An arginine on one of the target's helices lies beside an exposed β-strand, and the starting binder meets both. The target is an HPF/RaiA family ribosome-associated protein from unclassified Burkholderiales, possibly one domain of it, and the binder is an 82-residue minibinder. All structures and binding changes here are computed by a model, not measured.

Target: MQVHFKPRHPQAADLRDLTERRVRFALRRLGWLVPRAEVQMSDVNGPRGGLDKRCQVELRTDGAGSVVVASVASDWRSALDNALARAARVLMRLWRRGNDSRRMRQRLINHDC

Starting binder: QPPYRLDSDYYTFEVKYEDGKPQAYLRRIDKDIAEALLDVIQQNMDKDDYIAYTIRDDGDVDIQFRASNPKVLEFLEELKKQ

That arginine is target Arg86, and binder Tyr50 and Ala52 rest against it. The binder's fourth strand pairs, backbone to backbone, with target Val68, Ala70 and Val72. Every swap below is in the binder, and each mutant is built on and compared with the incumbent, the best design so far.

## Mutant 1

Q: True or false: Arg27Gln, Tyr50Arg and Arg56Lys together would boost the binder's affinity for the target.

A: False; predicted affinity falls sharply, and the swaps are dropped. The model cannot place this mutant reliably, so its contacts are unknown. Binder Arg27 and Arg56 originally sit near the like charge of target Arg97, while Tyr50 lies against target Arg86. An arginine at 50 could repel Arg86, though no swap is tested alone.

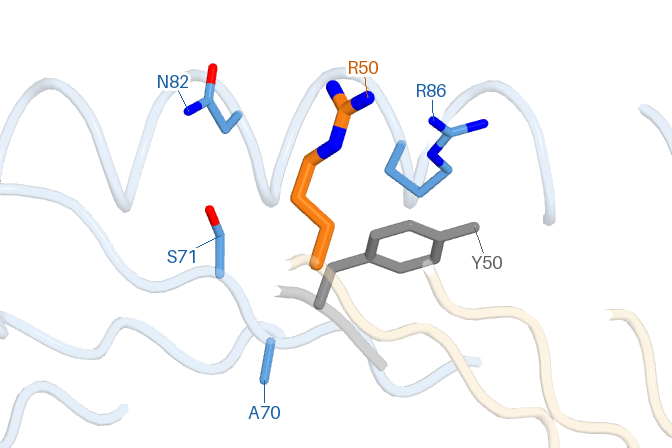
Tyr50Arg beside target Ala70, Ser71, Asn82 and Arg86, with the old side chain gray, the new one orange and target residues blue. These views use one predicted model apiece and draw its polar contacts as dashes; some don't hold up in repeat predictions, and the text doesn't count them.

## Mutant 2

Q: What happens to binding in the Lys47Thr, Ala52Thr mutant?

A: It likely drops a long way, so the incumbent stands. Loop position 47 trades a hydrogen bond to target Ser74 for one to target Asp52. On the pairing strand, Thr52 still touches target Val69 but leans on Val90 instead of Arg86, and binder Gln64 loses its hydrogen bond to Arg86. A branched, polar side chain may fit poorly where alanine tucks between the target's strand and helix.

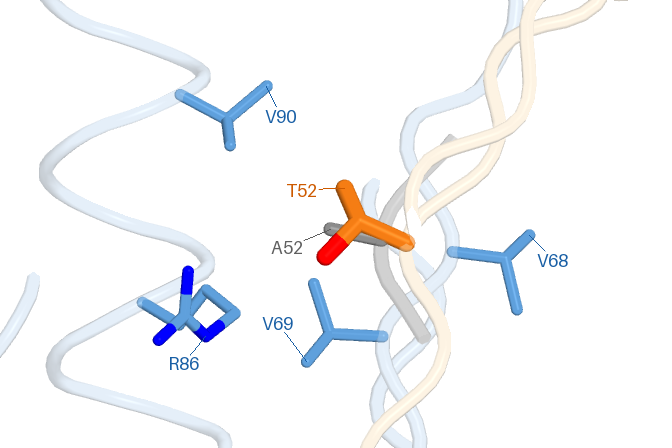
Ala52Thr with target Val68, Val69, Arg86 and Val90.

## Mutant 3

Q: Is the Gln42Tyr, Tyr50Ser mutant likely to gain or lose affinity?

A: Likely to lose it, and neither swap is kept. Gln42, on the binder's first helix, hydrogen-bonds to target Arg54; tyrosine makes a backbone hydrogen bond there, lies against Arg54 and Ala70, and bonds to Gln56. Ser50, however, rests on target Ser71 instead of Arg86. Binder Gln64 also leaves Arg86, and binder Thr54 leaves target Val67. These losses plausibly outweigh the additions.

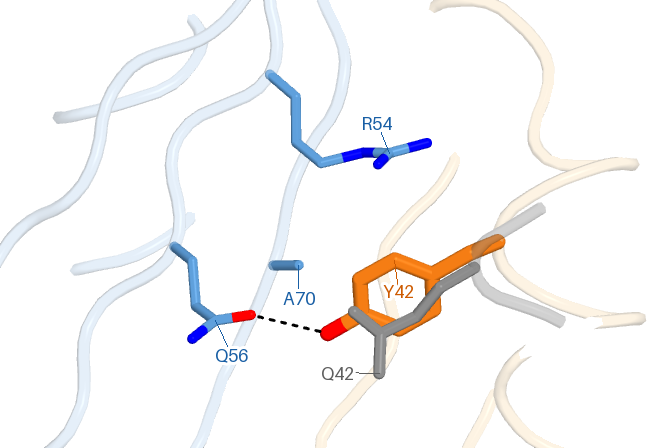
Gln42Tyr with target Arg54, Gln56 and Ala70.

## Mutant 4

Q: Is binding lower or higher after Ile51Val and Thr54Val?

A: Higher, by prediction, and this becomes the incumbent. Both positions lie on the pairing strand. Val51 keeps the backbone hydrogen bond to target Ala70 but gives up isoleucine's packing there. Position 54 shifts from target Val67 to Leu94 on the helix. Replacing a hydroxyl with a methyl probably suits this greasy patch, although the two swaps share the credit.

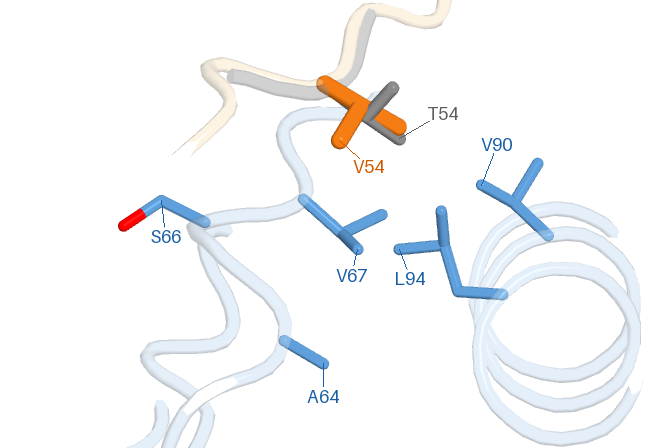
Thr54Val with target Ser66, Val67, Val90 and Leu94.

## Mutant 5

Q: Do Asp48Gln and Tyr53Phe favour binding or disfavour it?

A: They strongly disfavour it in the model, and are discarded. In the incumbent, Asp48 pairs its backbone with target Val72, while Tyr53 pairs with and leans on target Val68. No dependable complex emerges for the mutant. Aspartate may help shape the start of the pairing strand, but the contacts cannot settle the cause.

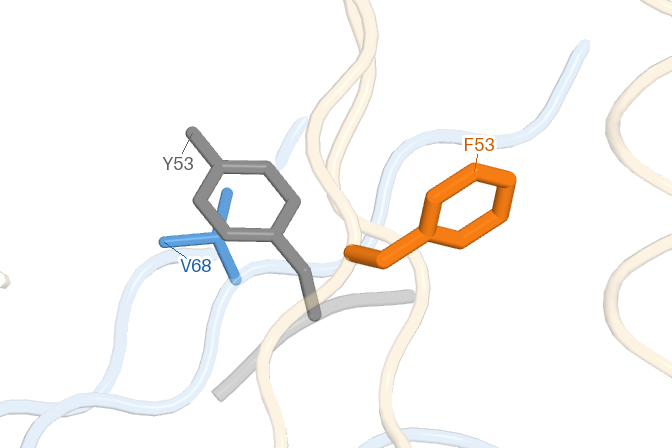
Tyr53Phe near target Val68, with the mutant laid onto the earlier design's pose.

## Mutant 6

Q: True or false: Lys47Val with Asp48Leu would raise affinity.

A: False; computed affinity plunges, and the incumbent remains. Val47 loses lysine's hydrogen bond to target Ser74, and Leu48 only grazes target Val72 instead of pairing with it. Binder Ala52 leaves target Arg86, and binder Arg66 approaches that like charge. This end of the interface appears to peel away, despite a new hydrogen bond from binder Asp57 to the backbone of target Gly65 at the other.

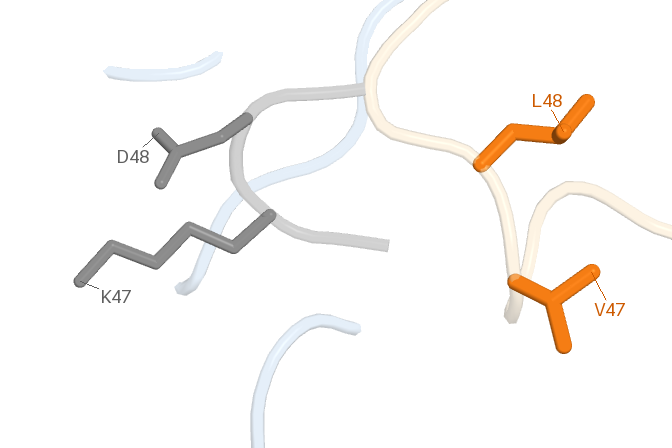
Lys47Val and Asp48Leu, with the old binder laid onto the new pose and no target residue near enough to draw.

## Mutant 7

Q: What becomes of binding with Asp46Ser, Tyr50Trp and Lys80Ala?

A: It likely goes up, and all three carry forward. Tyr50 rests on target Arg86, whereas the broader tryptophan covers Ser71 too; aromatic rings stack well against arginine's flat, charged end. Loop position 46 only brushes the target either way, and helical position 80 has no lasting contact. Binder Arg27 also leaves the vicinity of target Arg97. Tryptophan is the most evident contributor, though it is not isolated.

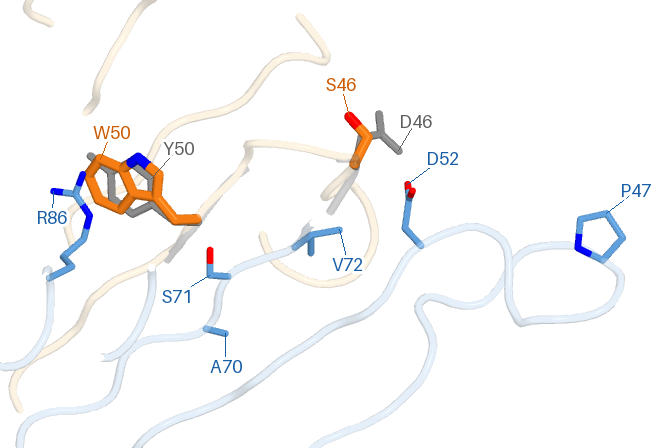
Tyr50Trp and Asp46Ser with target Asp52, Ser71, Val72 and Arg86.

## Mutant 8

Q: Should Gln42Arg, Arg56Tyr and Asp57Asn together gain or lose affinity?

A: They are predicted to lose a great deal, and are set aside. The incumbent's Gln42 bonds to target Arg54, its Arg56 sits near target Arg97, and its Asp57 meets the target loop at Gly63 and Gly65. The mutant finds no trustworthy placement. Repulsion between the new Arg42 and target Arg54 is one possible cause.

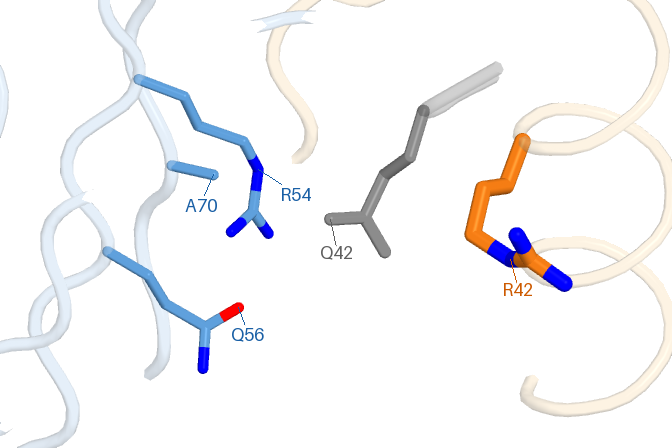
Gln42Arg near target Arg54, Gln56 and Ala70, with the mutant laid onto the earlier design's pose.

## Mutant 9

Q: Do Asp57Pro and Ala67Val leave binding lower or higher?

A: Higher in the model, making this the new incumbent. Just past the pairing strand, Asp57 touches target Gly63 and hydrogen-bonds to the Gly65 backbone; proline instead nestles against Ala64 and Gly65. Its compact ring may suit these small residues and stiffen the binder's loop. Position 67 makes no stable target contact before or after, so any effect there is presumably indirect.

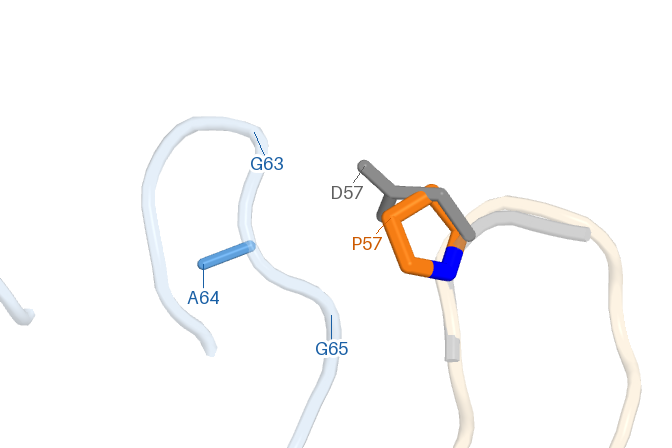
Asp57Pro with target Gly63, Ala64 and Gly65.

## Mutant 10

Q: Does pairing Gln42His with Phe65Leu favour binding or disfavour it?

A: Neither, the prediction suggests, and the incumbent stays. His42 replaces glutamine's hydrogen bond to target Arg54 with a backbone one, apparently an even trade. Position 65, on the binder's fifth strand, holds no contact with the target in either form.

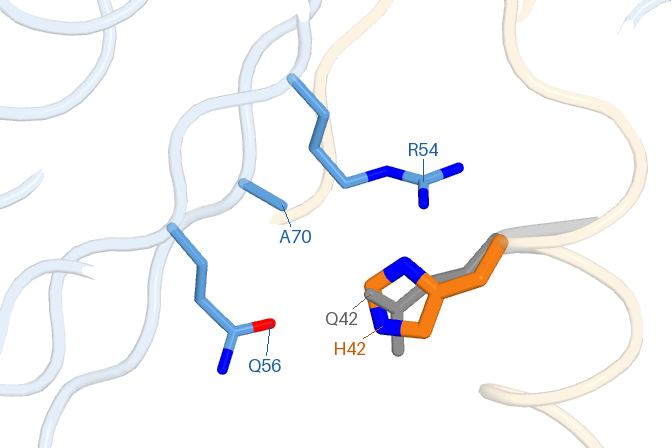
Gln42His with target Arg54, Gln56 and Ala70.

## Mutant 11

Q: True or false: Gln42Trp, Ile55Tyr and Asp62Glu would improve affinity.

A: False; modelled affinity goes down, and none is retained. Trp42 makes a backbone hydrogen bond to target Arg54 and spreads over Arg54, Gln56 and Ala70. Tyr55 preserves the backbone pairing with target Ser66. Glu62 forms a salt bridge to target Arg97, which the incumbent's Asp62 lacks. These added contacts do not explain the decline.

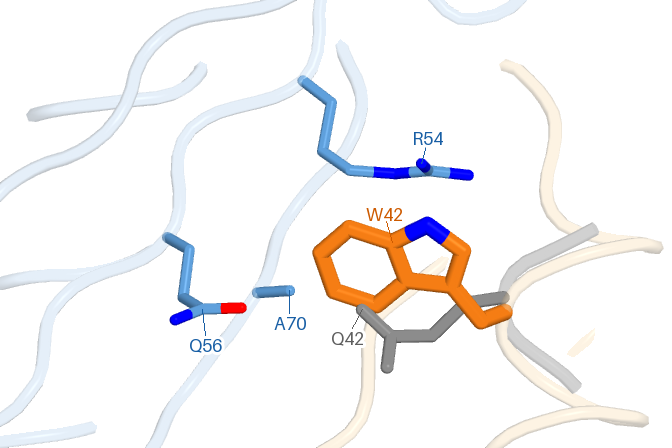
Gln42Trp with target Arg54, Gln56 and Ala70.

## Mutant 12

Q: How does binding respond to Tyr53Leu and Ile55Met?

A: It likely stays put, and so does the incumbent. Both positions keep their backbone pairing, 53 with target Val68 and 55 with target Ser66, though leucine loses tyrosine's packing on Val68. Binder Ala52 slips off target Arg86, while binder Gln42 rearranges its bond to target Arg54 and picks up Gln56 and Ala70. At 53 and 55, the backbone seems to matter more than the exact side chain.

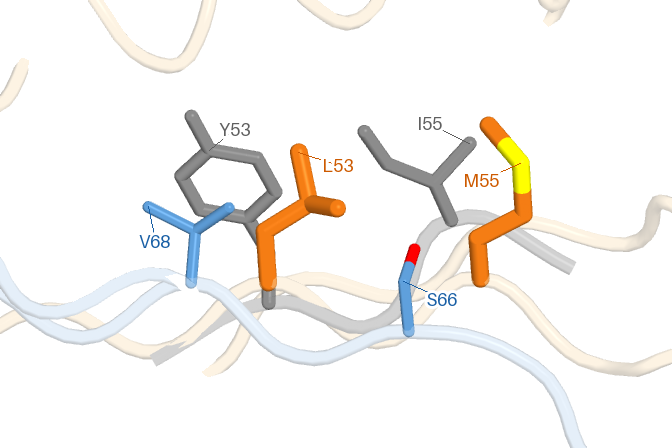
Tyr53Leu and Ile55Met with target Ser66 and Val68.

## Mutant 13

Q: Is the Arg27Ser, Gln42Leu, Trp50Thr mutant likely to gain or lose affinity?

A: Likely to lose it, so it goes no further. Position 27 has no settled target contact either way, and Leu42 holds target Arg54 through a backbone hydrogen bond. Thr50 merely skims target Ser71 and Arg86, which tryptophan covers, and binder Ala52 loses Arg86 too. Binder Gln64 bonds to Arg86 and binder Met45 meets Ser71, but these probably cannot make up for the shorter side chain.

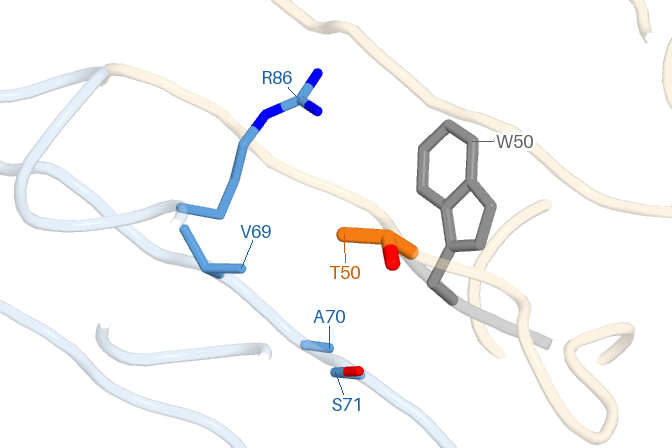
Trp50Thr with target Val69, Ala70, Ser71 and Arg86.

## Mutant 14

Q: Is binding lower or higher after Gln42His and Gln64Ser?

A: Neither; it is computed to be essentially the same, leaving the incumbent in place. His42 again makes a backbone hydrogen bond to target Arg54, and binder Val51 gains packing on target Ala70. Gln64 only grazes target Val90 and Arg93, so losing that touch with serine seems to cost little.

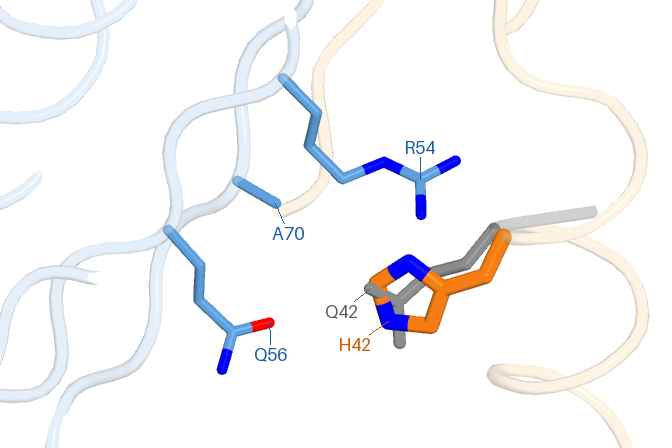
Gln42His beside target Arg54, Gln56 and Ala70.

## Mutant 15

Q: Do Lys47Met and Trp50Gln favour binding or disfavour it?

A: Neither, in the model, so they are not adopted. Met47 retains the backbone hydrogen bond to target Asp52 and adds packing on Asp52, Ala73 and Ser74. Gln50 lies against target Val69 and Arg86, hydrogen-bonding to Ser71, Arg86 and the Asn82 backbone. Binder Arg66 moves near Arg86's like charge. A long polar side chain can apparently stand in for the ring at 50.

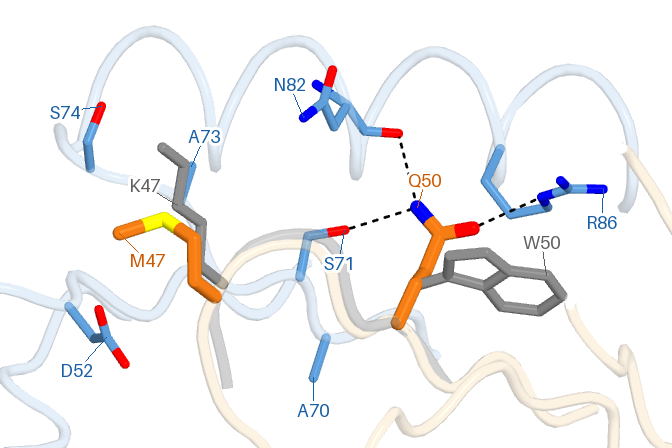
Trp50Gln and Lys47Met with target Asp52, Ser71, Ala73, Ser74, Asn82 and Arg86.

## Mutant 16

Q: True or false: Asp49Leu, Val54Met and Pro57Gln would strengthen binding.

A: False; predicted binding weakens greatly, and the incumbent holds. Leu49 still pairs with target Val72, and Met54 still touches target Leu94. Gln57 moves from target Ala64 and Gly65 to Gly63, bonding to its backbone. Binder Met45 gains target Ser71, while binder Ala52 loses target Arg86. Crowding by methionine or a looser loop could contribute, but the contacts hardly account for so large a drop.

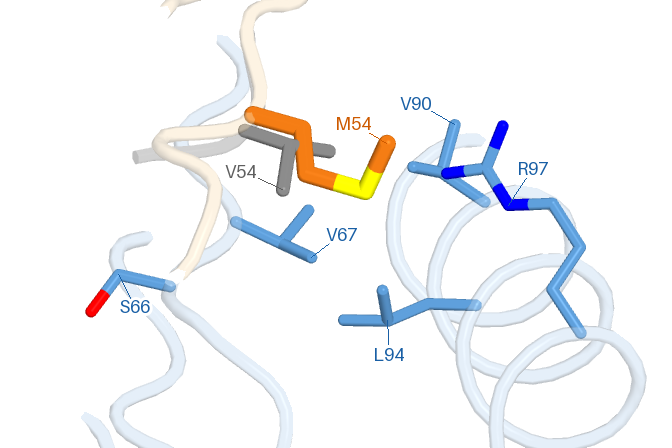
Val54Met with target Val67, Val90, Leu94 and Arg97.

## Mutant 17

Q: What happens to binding in the Lys47Pro, Trp50Thr mutant?

A: It likely goes down, and both swaps are dropped. Pro47 rests on target Asp52 and Ala73 but loses the backbone hydrogen bond to Asp52; proline has no amide hydrogen to donate. Thr50 bonds to target Ser71 and touches Arg86, yet offers less surface than tryptophan. Either change could be responsible.

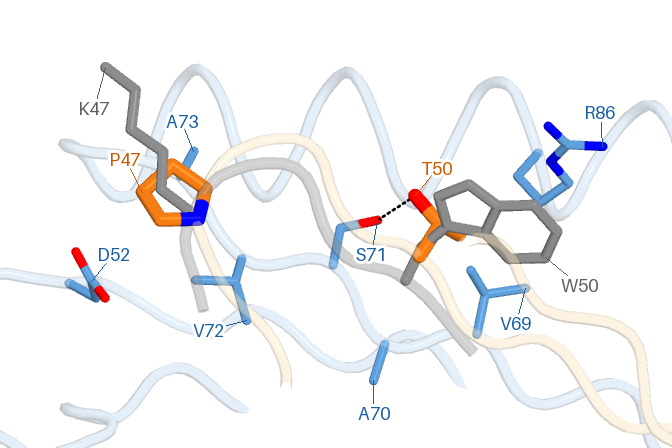
Trp50Thr and Lys47Pro with target Asp52, Ser71, Ala73 and Arg86.

## Mutant 18

Q: Is the Gln42Tyr, Trp50Glu mutant likely to gain or lose affinity?

A: Likely neither; affinity probably holds, and the incumbent is unchanged. Tyr42 repeats its contacts from mutant 3. Glu50 lies against target Val69, Ser71 and Arg86, with a hydrogen bond to Ser71 and a salt bridge to Arg86, plausibly compensating for the ring. Binder Val51 gains target Ala70, and binder Arg66 nears Arg86. Since Tyr42 is tolerated here, Ser50 looks the likelier liability in mutant 3.

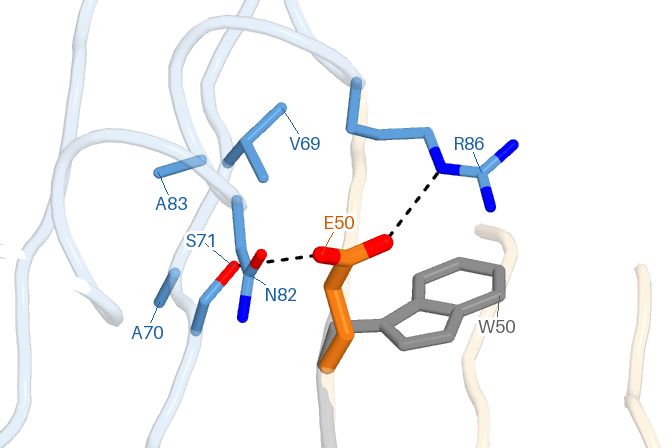
Trp50Glu with target Val69, Ser71, Asn82 and Arg86.

## What the target wants

The best design is mutant 9, which carries Asp46Ser, Tyr50Trp, Ile51Val, Thr54Val, Asp57Pro, Ala67Val and Lys80Ala. Its interface is confidently modelled, and its predicted binding is far better than the starting binder's.

Final binder: QPPYRLDSDYYTFEVKYEDGKPQAYLRRIDKDIAEALLDVIQQNMSKDDWVAYVIRPDGDVDIQFRVSNPKVLEFLEELAKQ

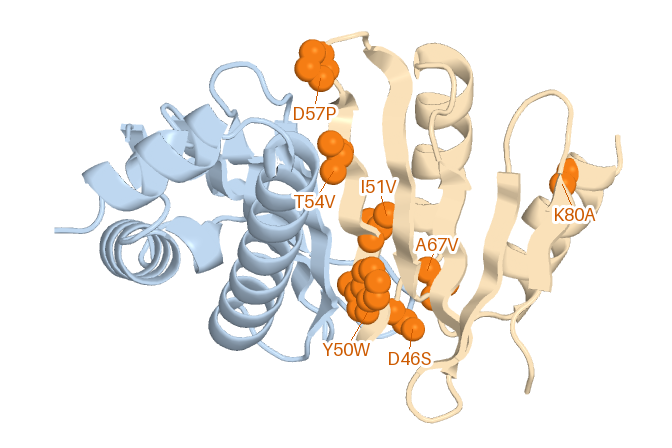
The final complex, with the target pale blue, the binder pale orange and side chains that differ from the start as orange spheres.

The predictions favour an unbroken strand pairing, with binder positions 48, 49, 51, 53 and 55 running along target Val72, Ala70, Val68 and Ser66. Along it, they favour a side chain at 50 long enough to engage target Arg86: tryptophan, or comparably glutamine or glutamate. They also favour alanine at 52 against target Val69 and Arg86, valine at 51, a compact hydrophobic residue at 54 against target Leu94, and proline at 57 against target Ala64 and Gly65. Position 42 accepts glutamine, histidine or tyrosine beside target Arg54, and 47 accepts lysine or methionine bonded to target Asp52.

Because swaps come in groups, the warnings are inferences. The predictions discourage arginine at 42 or 50, where it faces a target arginine, serine or threonine at 50, threonine at 52, proline at 47, and replacing the aspartates at 48 and 49.